# Side-chain swaps in a nanobody against a bacterial toxin

The target was a bacterial toxin: MGSYRLTQAADEDFENIFDYGIDTFGLAQALKYQNNLKQKFADIATNPLLYPAVEHIRPGYRRCVYESHAIYYVFDDLGVLIVRILGQQDPGTAF

The starting nanobody, numbered sequentially along its chain, was: QVQLQESGGGLVQAGGSLRLSCTTSGRTSNIITVSWFRQAPGEEREFVGAIQASSGATDYADSVKGRFTISRDNAKNTFYLQMNSLKTEDTAVYYCAAPAYDGDDRDEPAVYWGQGTQVTVSS

All structures and effects on binding were computed with a model, and none was measured.

1. The nanobody swap Val111Trp was examined first, and the prediction was a large loss of binding against the starting design, which served as the initial reference. In CDR3, Val111 had rested against target Arg58 and Pro59. With tryptophan, the complex could not be modeled reliably, perhaps because the ring was too large for this site.

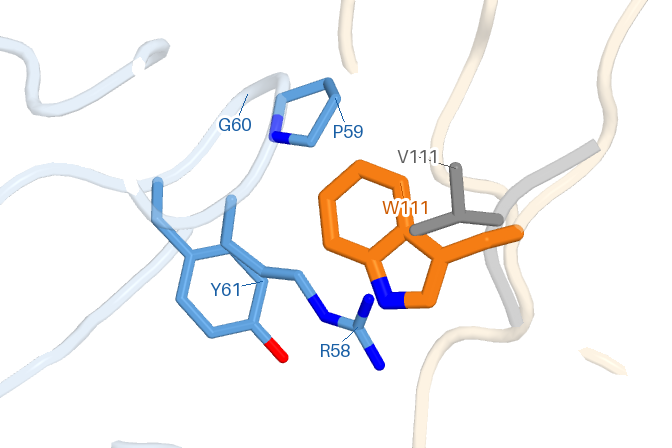
Val111Trp is shown beside target Arg58 and Pro59, with the old side chain gray, the new one orange and target residues blue. Only one of the repeated predictions is pictured each time, with dashes for its possible hydrogen bonds; the discussion ignores those that don't recur across predictions.

2. Pro99Ile + Tyr101Met, compared with the reference, was predicted to reduce affinity. Both CDR3 positions kept their partners, 99 against target Pro59 and Gly60 and 101 against target Leu81. Nanobody Pro109 also reached Leu81, but nanobody Ala97 left Pro59, and nanobody Asp107 lost target Thr7 and Gln8. The loop may have shifted, although neither swap could be blamed individually.

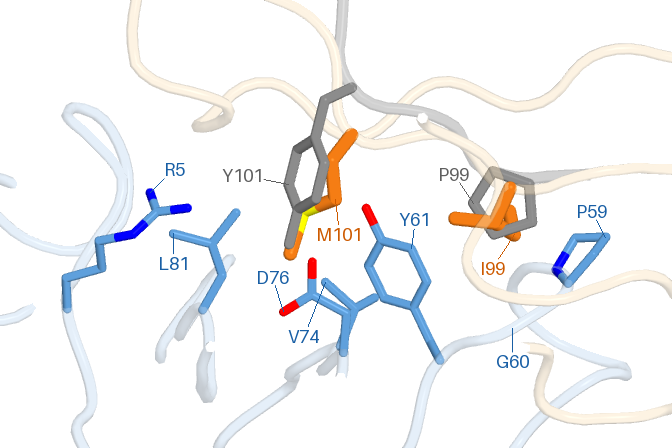
Pro99Ile + Tyr101Met is shown with target Pro59, Gly60 and Leu81.

3. Modeling suggested that Val111Ala, versus the reference, loosened binding. No dependable structure emerged, but alanine presumably covered less of target Arg58 and Pro59 than valine had. Since both a larger and a smaller residue fared worse, the position appeared sensitive to size.

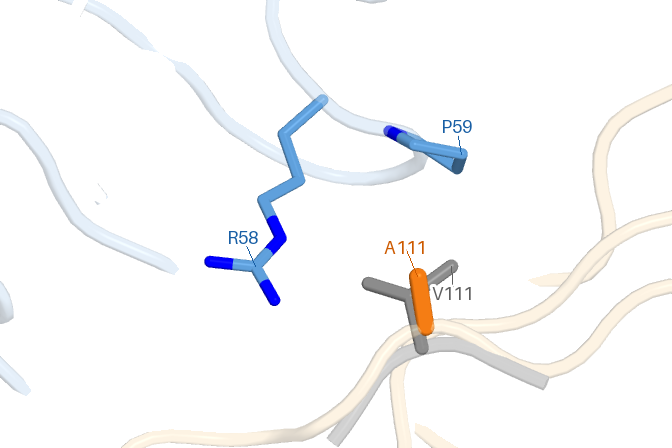
Val111Ala is shown with target Arg58 and Pro59.

4. For Arg106Phe, the prediction was sharply reduced binding. This CDR3 arginine had formed a salt bridge with target Asp76, lain against target Leu78 and made a backbone hydrogen bond to target Arg5, despite their like charges. The design could not be placed with confidence. Loss of the charge pair was a plausible cause, since phenylalanine offers only a nonpolar ring.

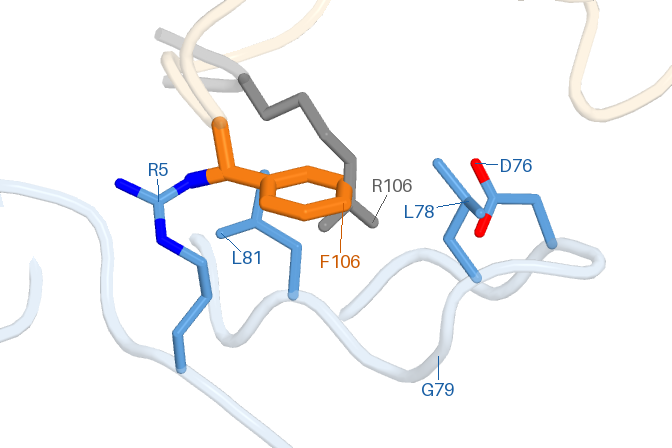
Arg106Phe is shown with target Arg5, Asp76 and Leu78.

5. Tyr101Arg + Val111Ala was predicted to lower affinity far below that of the reference. Tyr101 had covered target Leu81, and Val111 target Arg58 and Pro59, but the new contacts were too uncertain to read. The pair fared worse than Val111Ala alone, suggesting that Arg101 was no help in this setting.

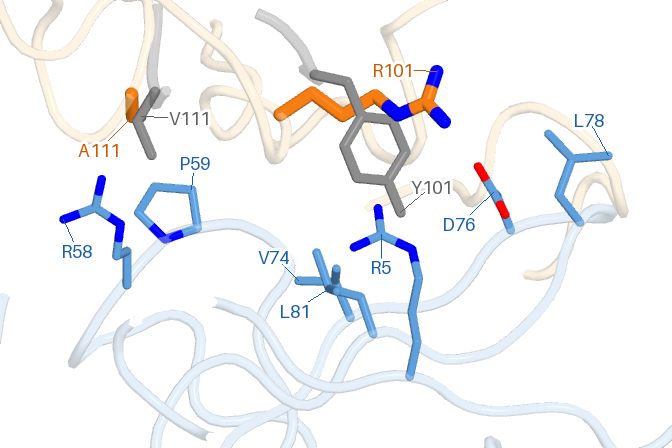
Tyr101Arg + Val111Ala is laid onto the earlier design's pose, near target Arg58, Pro59, Asp76 and Leu81.

6. The model indicated that Ser35Arg + Arg106Tyr greatly loosened binding relative to the reference, and it gave no trustworthy arrangement of the chains. Ser35, in CDR1, had hydrogen-bonded to target Glu55. Arginine could complement that acid but may have lacked room, while Tyr106 could not keep the salt bridge to target Asp76. Either swap could have been responsible.

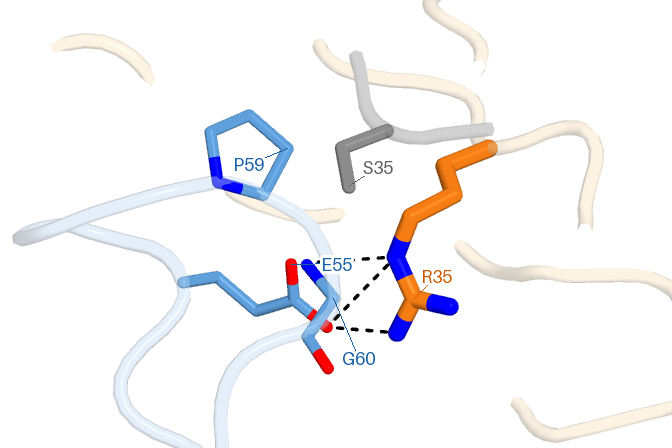
Ser35Arg is shown with target Glu55, Pro59 and Gly60.

7. Asp107Ser came next, with a prediction of enhanced binding. The CDR3 aspartate had contacted target Thr7 and hydrogen-bonded to the backbone of target Gln8, whereas serine only grazed target Thr7 and Leu81. However, nanobody Arg106 exchanged its backbone bond to target Arg5 for one to Gln8 and gained a salt bridge with target Asp11. Nanobody Tyr101 also hydrogen-bonded to target Asp76. The benefit therefore seemed to come through neighboring residues, and this design became the reference.

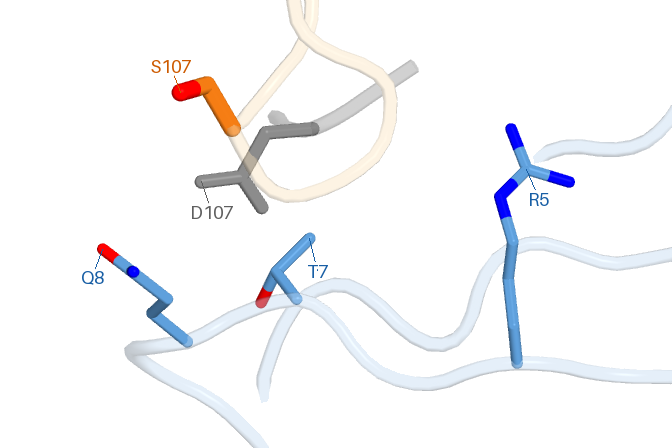
Asp107Ser is shown with target Arg5, Thr7 and Gln8.

8. The modeled complex suggested that Pro99Leu + Tyr101Arg tightened binding over the new reference. Leu99 gave up target Pro59, kept Gly60 and reached the hydrophobic side chains of target Tyr61 and Val74. Arg101 replaced tyrosine's contacts at target Asp76 and Leu81 with salt bridges to target Asp76 and Asp77. Nanobody Gln52, Ala57 and Pro109 also gained contacts with target Phe75, Leu49 and Arg58, respectively. Broader nonpolar coverage and charge pairing may both have contributed, and the swaps were carried forward together.

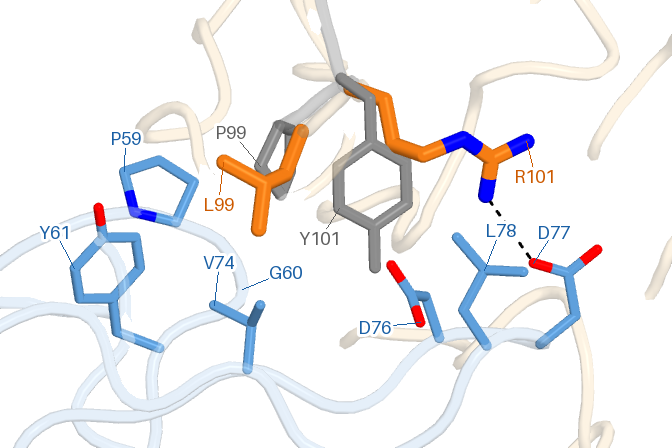
Pro99Leu + Tyr101Arg is shown with target Tyr61, Val74, Asp76 and Asp77.

9. Arg106Asp, compared with the reference, was predicted to reduce affinity. Arg106 had by then been bonded to the backbone of target Leu6 and paired with target Asp11. Aspartate made only a main-chain hydrogen bond to target Gln8, consistent with a preference for positive charge near Asp11.

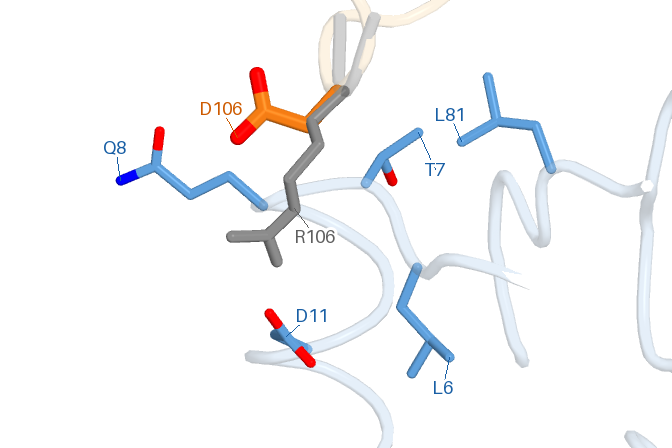
Arg106Asp is shown with target Leu6, Gln8 and Asp11.

10. For the reversion Ser107Asp, the prediction was essentially unchanged binding, and serine was retained. Both residues merely brushed target Thr7 and Leu81, while nanobody Ala50 gained contact with target Glu55. Serine's earlier advantage apparently depended on the loop as it stood before positions 99 and 101 changed.

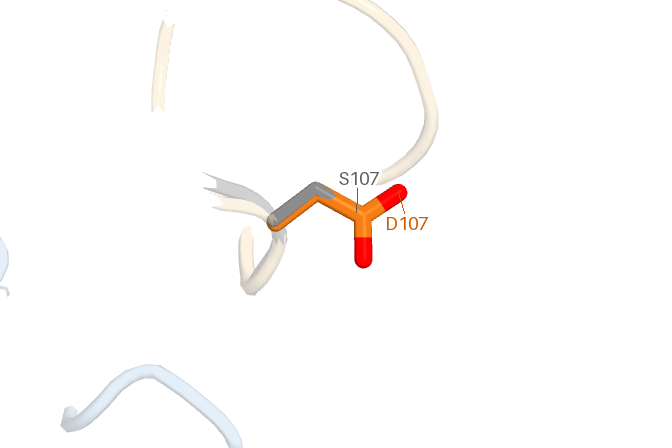
Ser107Asp is shown with no target residue close enough to be drawn.

11. Pro109Met was predicted to give much lower affinity than the reference. In CDR3, Pro109 had sat against target Leu81 while its backbone hydrogen-bonded to target Arg58. Methionine yielded no reliable complex. Because proline restricts the backbone, it may have held the loop in a shape that served both contacts.

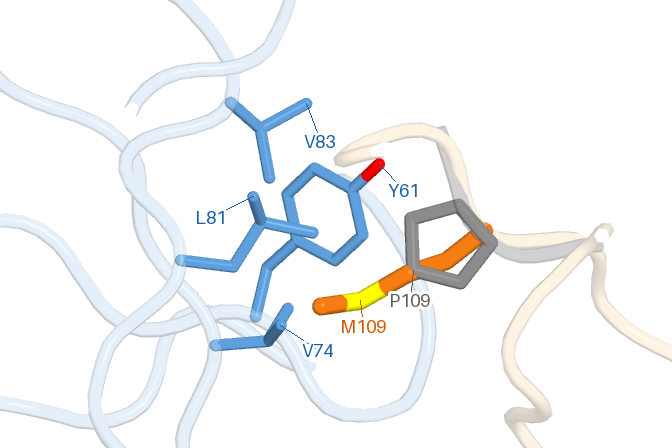
Pro109Met is laid onto the earlier design's pose, near target Tyr61, Val74, Leu81 and Val83.

12. The modeled complex suggested that Ser54Gly + Arg106Gly, versus the reference, loosened binding severely. Position 54 in CDR2 lost target Asp77, and Gly106 traded arginine's bonds to target Leu6 and Asp11 for a main-chain bond to target Gln8. Nanobody Gln52, Ala57 and Asp105 also lost contacts, although nanobody Arg101 reached target Leu78. Besides removing side chains, the glycines may have made both loops too flexible.

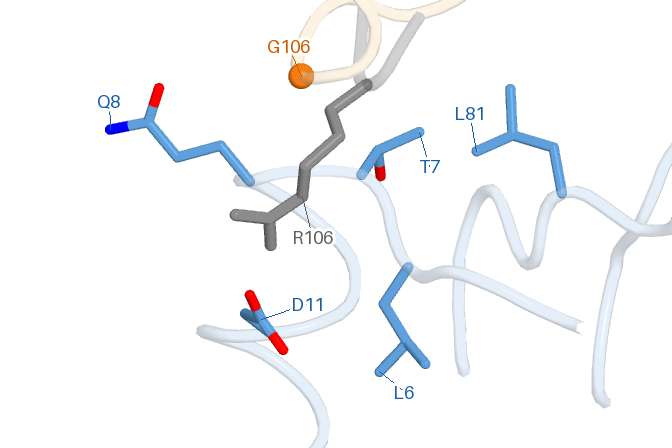
Arg106Gly is shown with target Leu6, Gln8 and Asp11.

13. When Ala110Pro was examined, the prediction was stronger binding, and the design became the reference. Both residues at this CDR3 position only skimmed target Arg58. Elsewhere, nanobody Asp105 gained a salt bridge with target Arg5, and nanobody Ala50 and Arg101 settled against target Glu55 and Asp76. Nanobody Ser54 and Ala97 lost target Asp77 and Pro59, respectively. A second consecutive proline may have stiffened the loop favorably, since its own contact did not explain the gain.

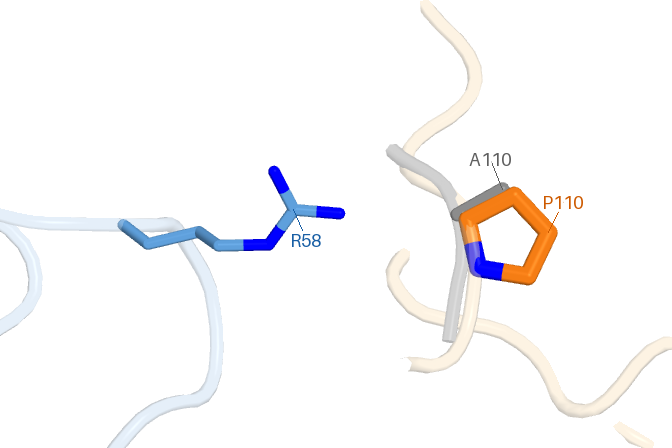
Ala110Pro is shown with target Arg58.

14. Ala57Gly + Arg101Tyr, compared with that reference, was predicted to weaken affinity. Without its methyl group, CDR2 position 57 no longer held target Leu49. Tyr101 hydrogen-bonded to target Asp76 but gave up the salt bridge and the contact with target Leu78. Several other contacts shifted, including a loss between nanobody Ile32 and target Val74. The costs of the two swaps could not be separated.

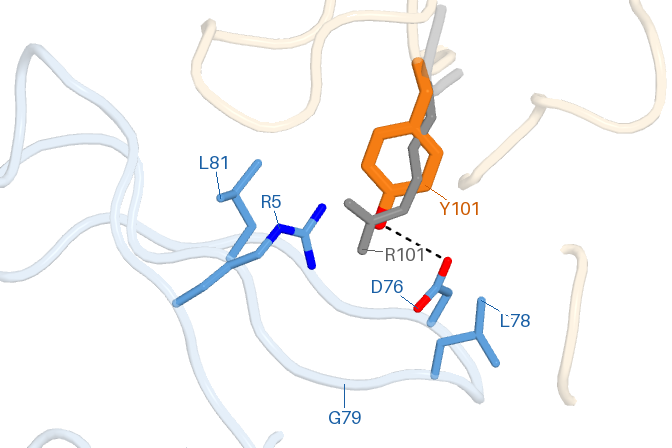
Arg101Tyr is shown with target Arg5, Asp76 and Leu78.

15. In the model, Ala50Lys + Ser107Glu bound far more loosely than the reference. Lys50, in CDR2, kept alanine's contact with target Glu55 and added a salt bridge, but it also approached the positive target Arg62. Glu107 remained peripheral, and nanobody Arg101 lost its packing against target Asp76. Repulsion from Arg62 may have outweighed the new charge pair, though a contribution from Glu107 could not be excluded.

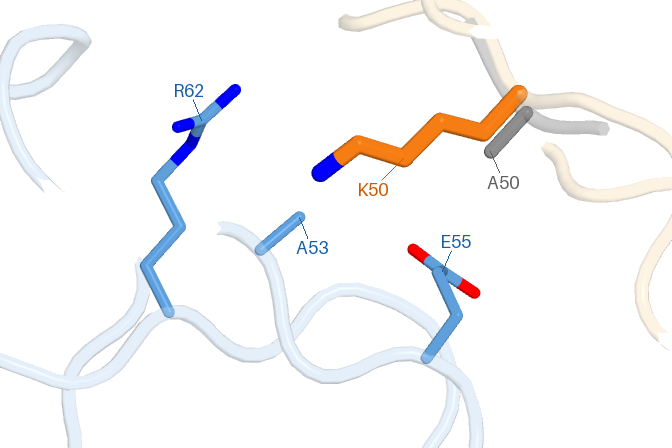
Ala50Lys is shown with target Ala53, Glu55 and Arg62.

16. For Leu99Asn, the prediction was no real change in binding, so leucine stayed. Asparagine surrendered the packing against target Gly60, Tyr61 and Val74 but hydrogen-bonded to the backbone of target Pro59, while nanobody Asp59 met target Ala53. These gains seemed to offset the lost nonpolar contact.

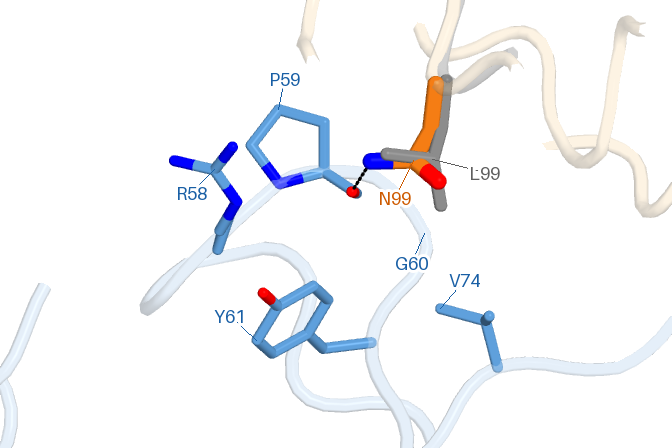
Leu99Asn is shown with target Pro59, Gly60, Tyr61 and Val74.

17. Gln52Met, compared with the reference, was predicted to reduce affinity greatly. The CDR2 glutamine had both lain against target Phe75 and hydrogen-bonded to its backbone. Methionine, similar in length but lacking the amide, kept only the packing. Nanobody Ile32, Ala50 and Ser54 also lost contacts, while nanobody Ala97 regained one. The hydrogen bond probably helped align this side of the interface.

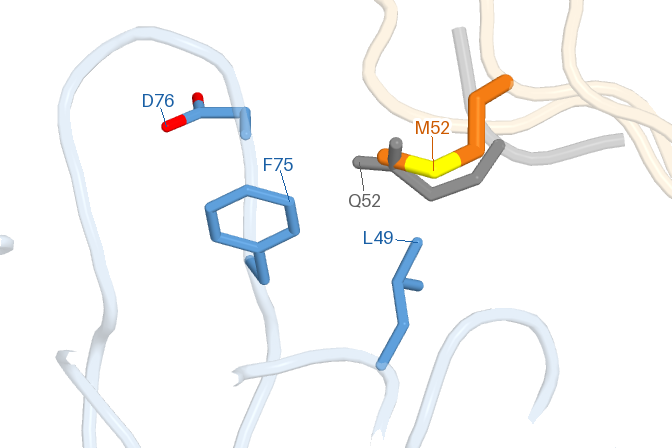
Gln52Met is shown with target Leu49, Phe75 and Asp76.

18. The modeled complex suggested that Ile32Leu left binding about level with the reference, and the swap was not kept. Both isomers at this CDR1 position lay against target Val74 and Asp76, although nanobody Arg101 lost its packing on the latter. The site appeared to accept either branching pattern.

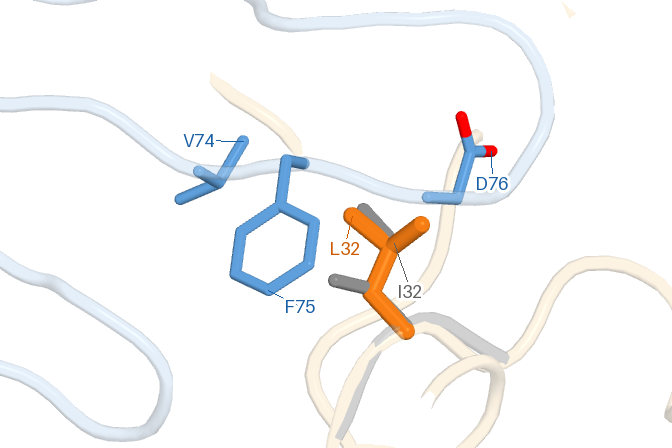
Ile32Leu is shown with target Val74, Phe75 and Asp76.

19. Ser107His was examined, and predicted binding was about the same, leaving the reference in place. Like serine, histidine made only glancing contact with target Thr7 and Leu81, which probably explained the tolerance. A new hydrogen bond from nanobody Arg101 to the backbone of target Gly79 brought no evident advantage.

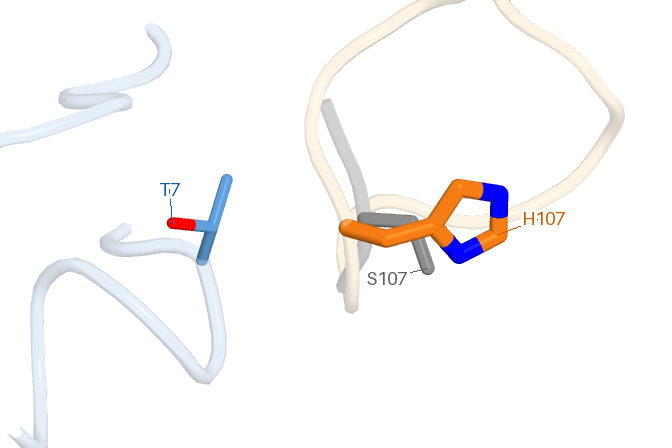
Ser107His is shown with target Thr7.

The best design overall was design 13, carrying Pro99Leu + Tyr101Arg + Asp107Ser + Ala110Pro. Its interface was modeled with confidence, and its predicted binding was far better than that of the starting nanobody.

Its sequence was: QVQLQESGGGLVQAGGSLRLSCTTSGRTSNIITVSWFRQAPGEEREFVGAIQASSGATDYADSVKGRFTISRDNAKNTFYLQMNSLKTEDTAVYYCAALARDGDDRSEPPVYWGQGTQVTVSS

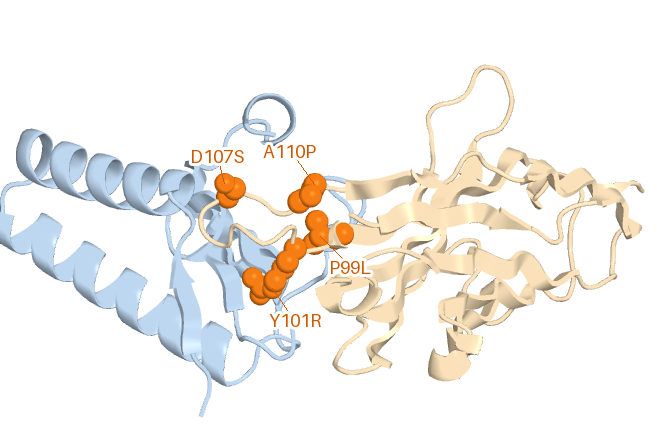
The whole final complex is shown with the target pale blue, the nanobody pale orange and the side chains that differ from the start as orange spheres.

Taken together, the predictions favored a CDR3 whose charges complemented the target: Arg106 beside target Asp11, Arg101 beside target Asp76 and Asp105 beside target Arg5. Support was strongest for Arg106, since every design that replaced it fared worse. Arg101 was part of an improvement only alongside Leu99, and Asp105 was never varied. The predictions also favored prolines at nanobody positions 109 and 110, a valine-sized residue at 111 against target Arg58 and Pro59, and an amide at 52 able to bond to the backbone of target Phe75.

Other nanobody positions allowed more freedom in the later designs, with similar predicted binding for isoleucine or leucine at 32, leucine or asparagine at 99, and serine, aspartate or histidine at 107. The predictions argued against removing the positive charge at 106, making 111 much larger or smaller, and putting methionine at 52 or 109. Less certainly, because these swaps came only in pairs, they also disfavored long basic side chains at 35 and 50 near target Glu55, and glycines at CDR2 positions 54 and 57.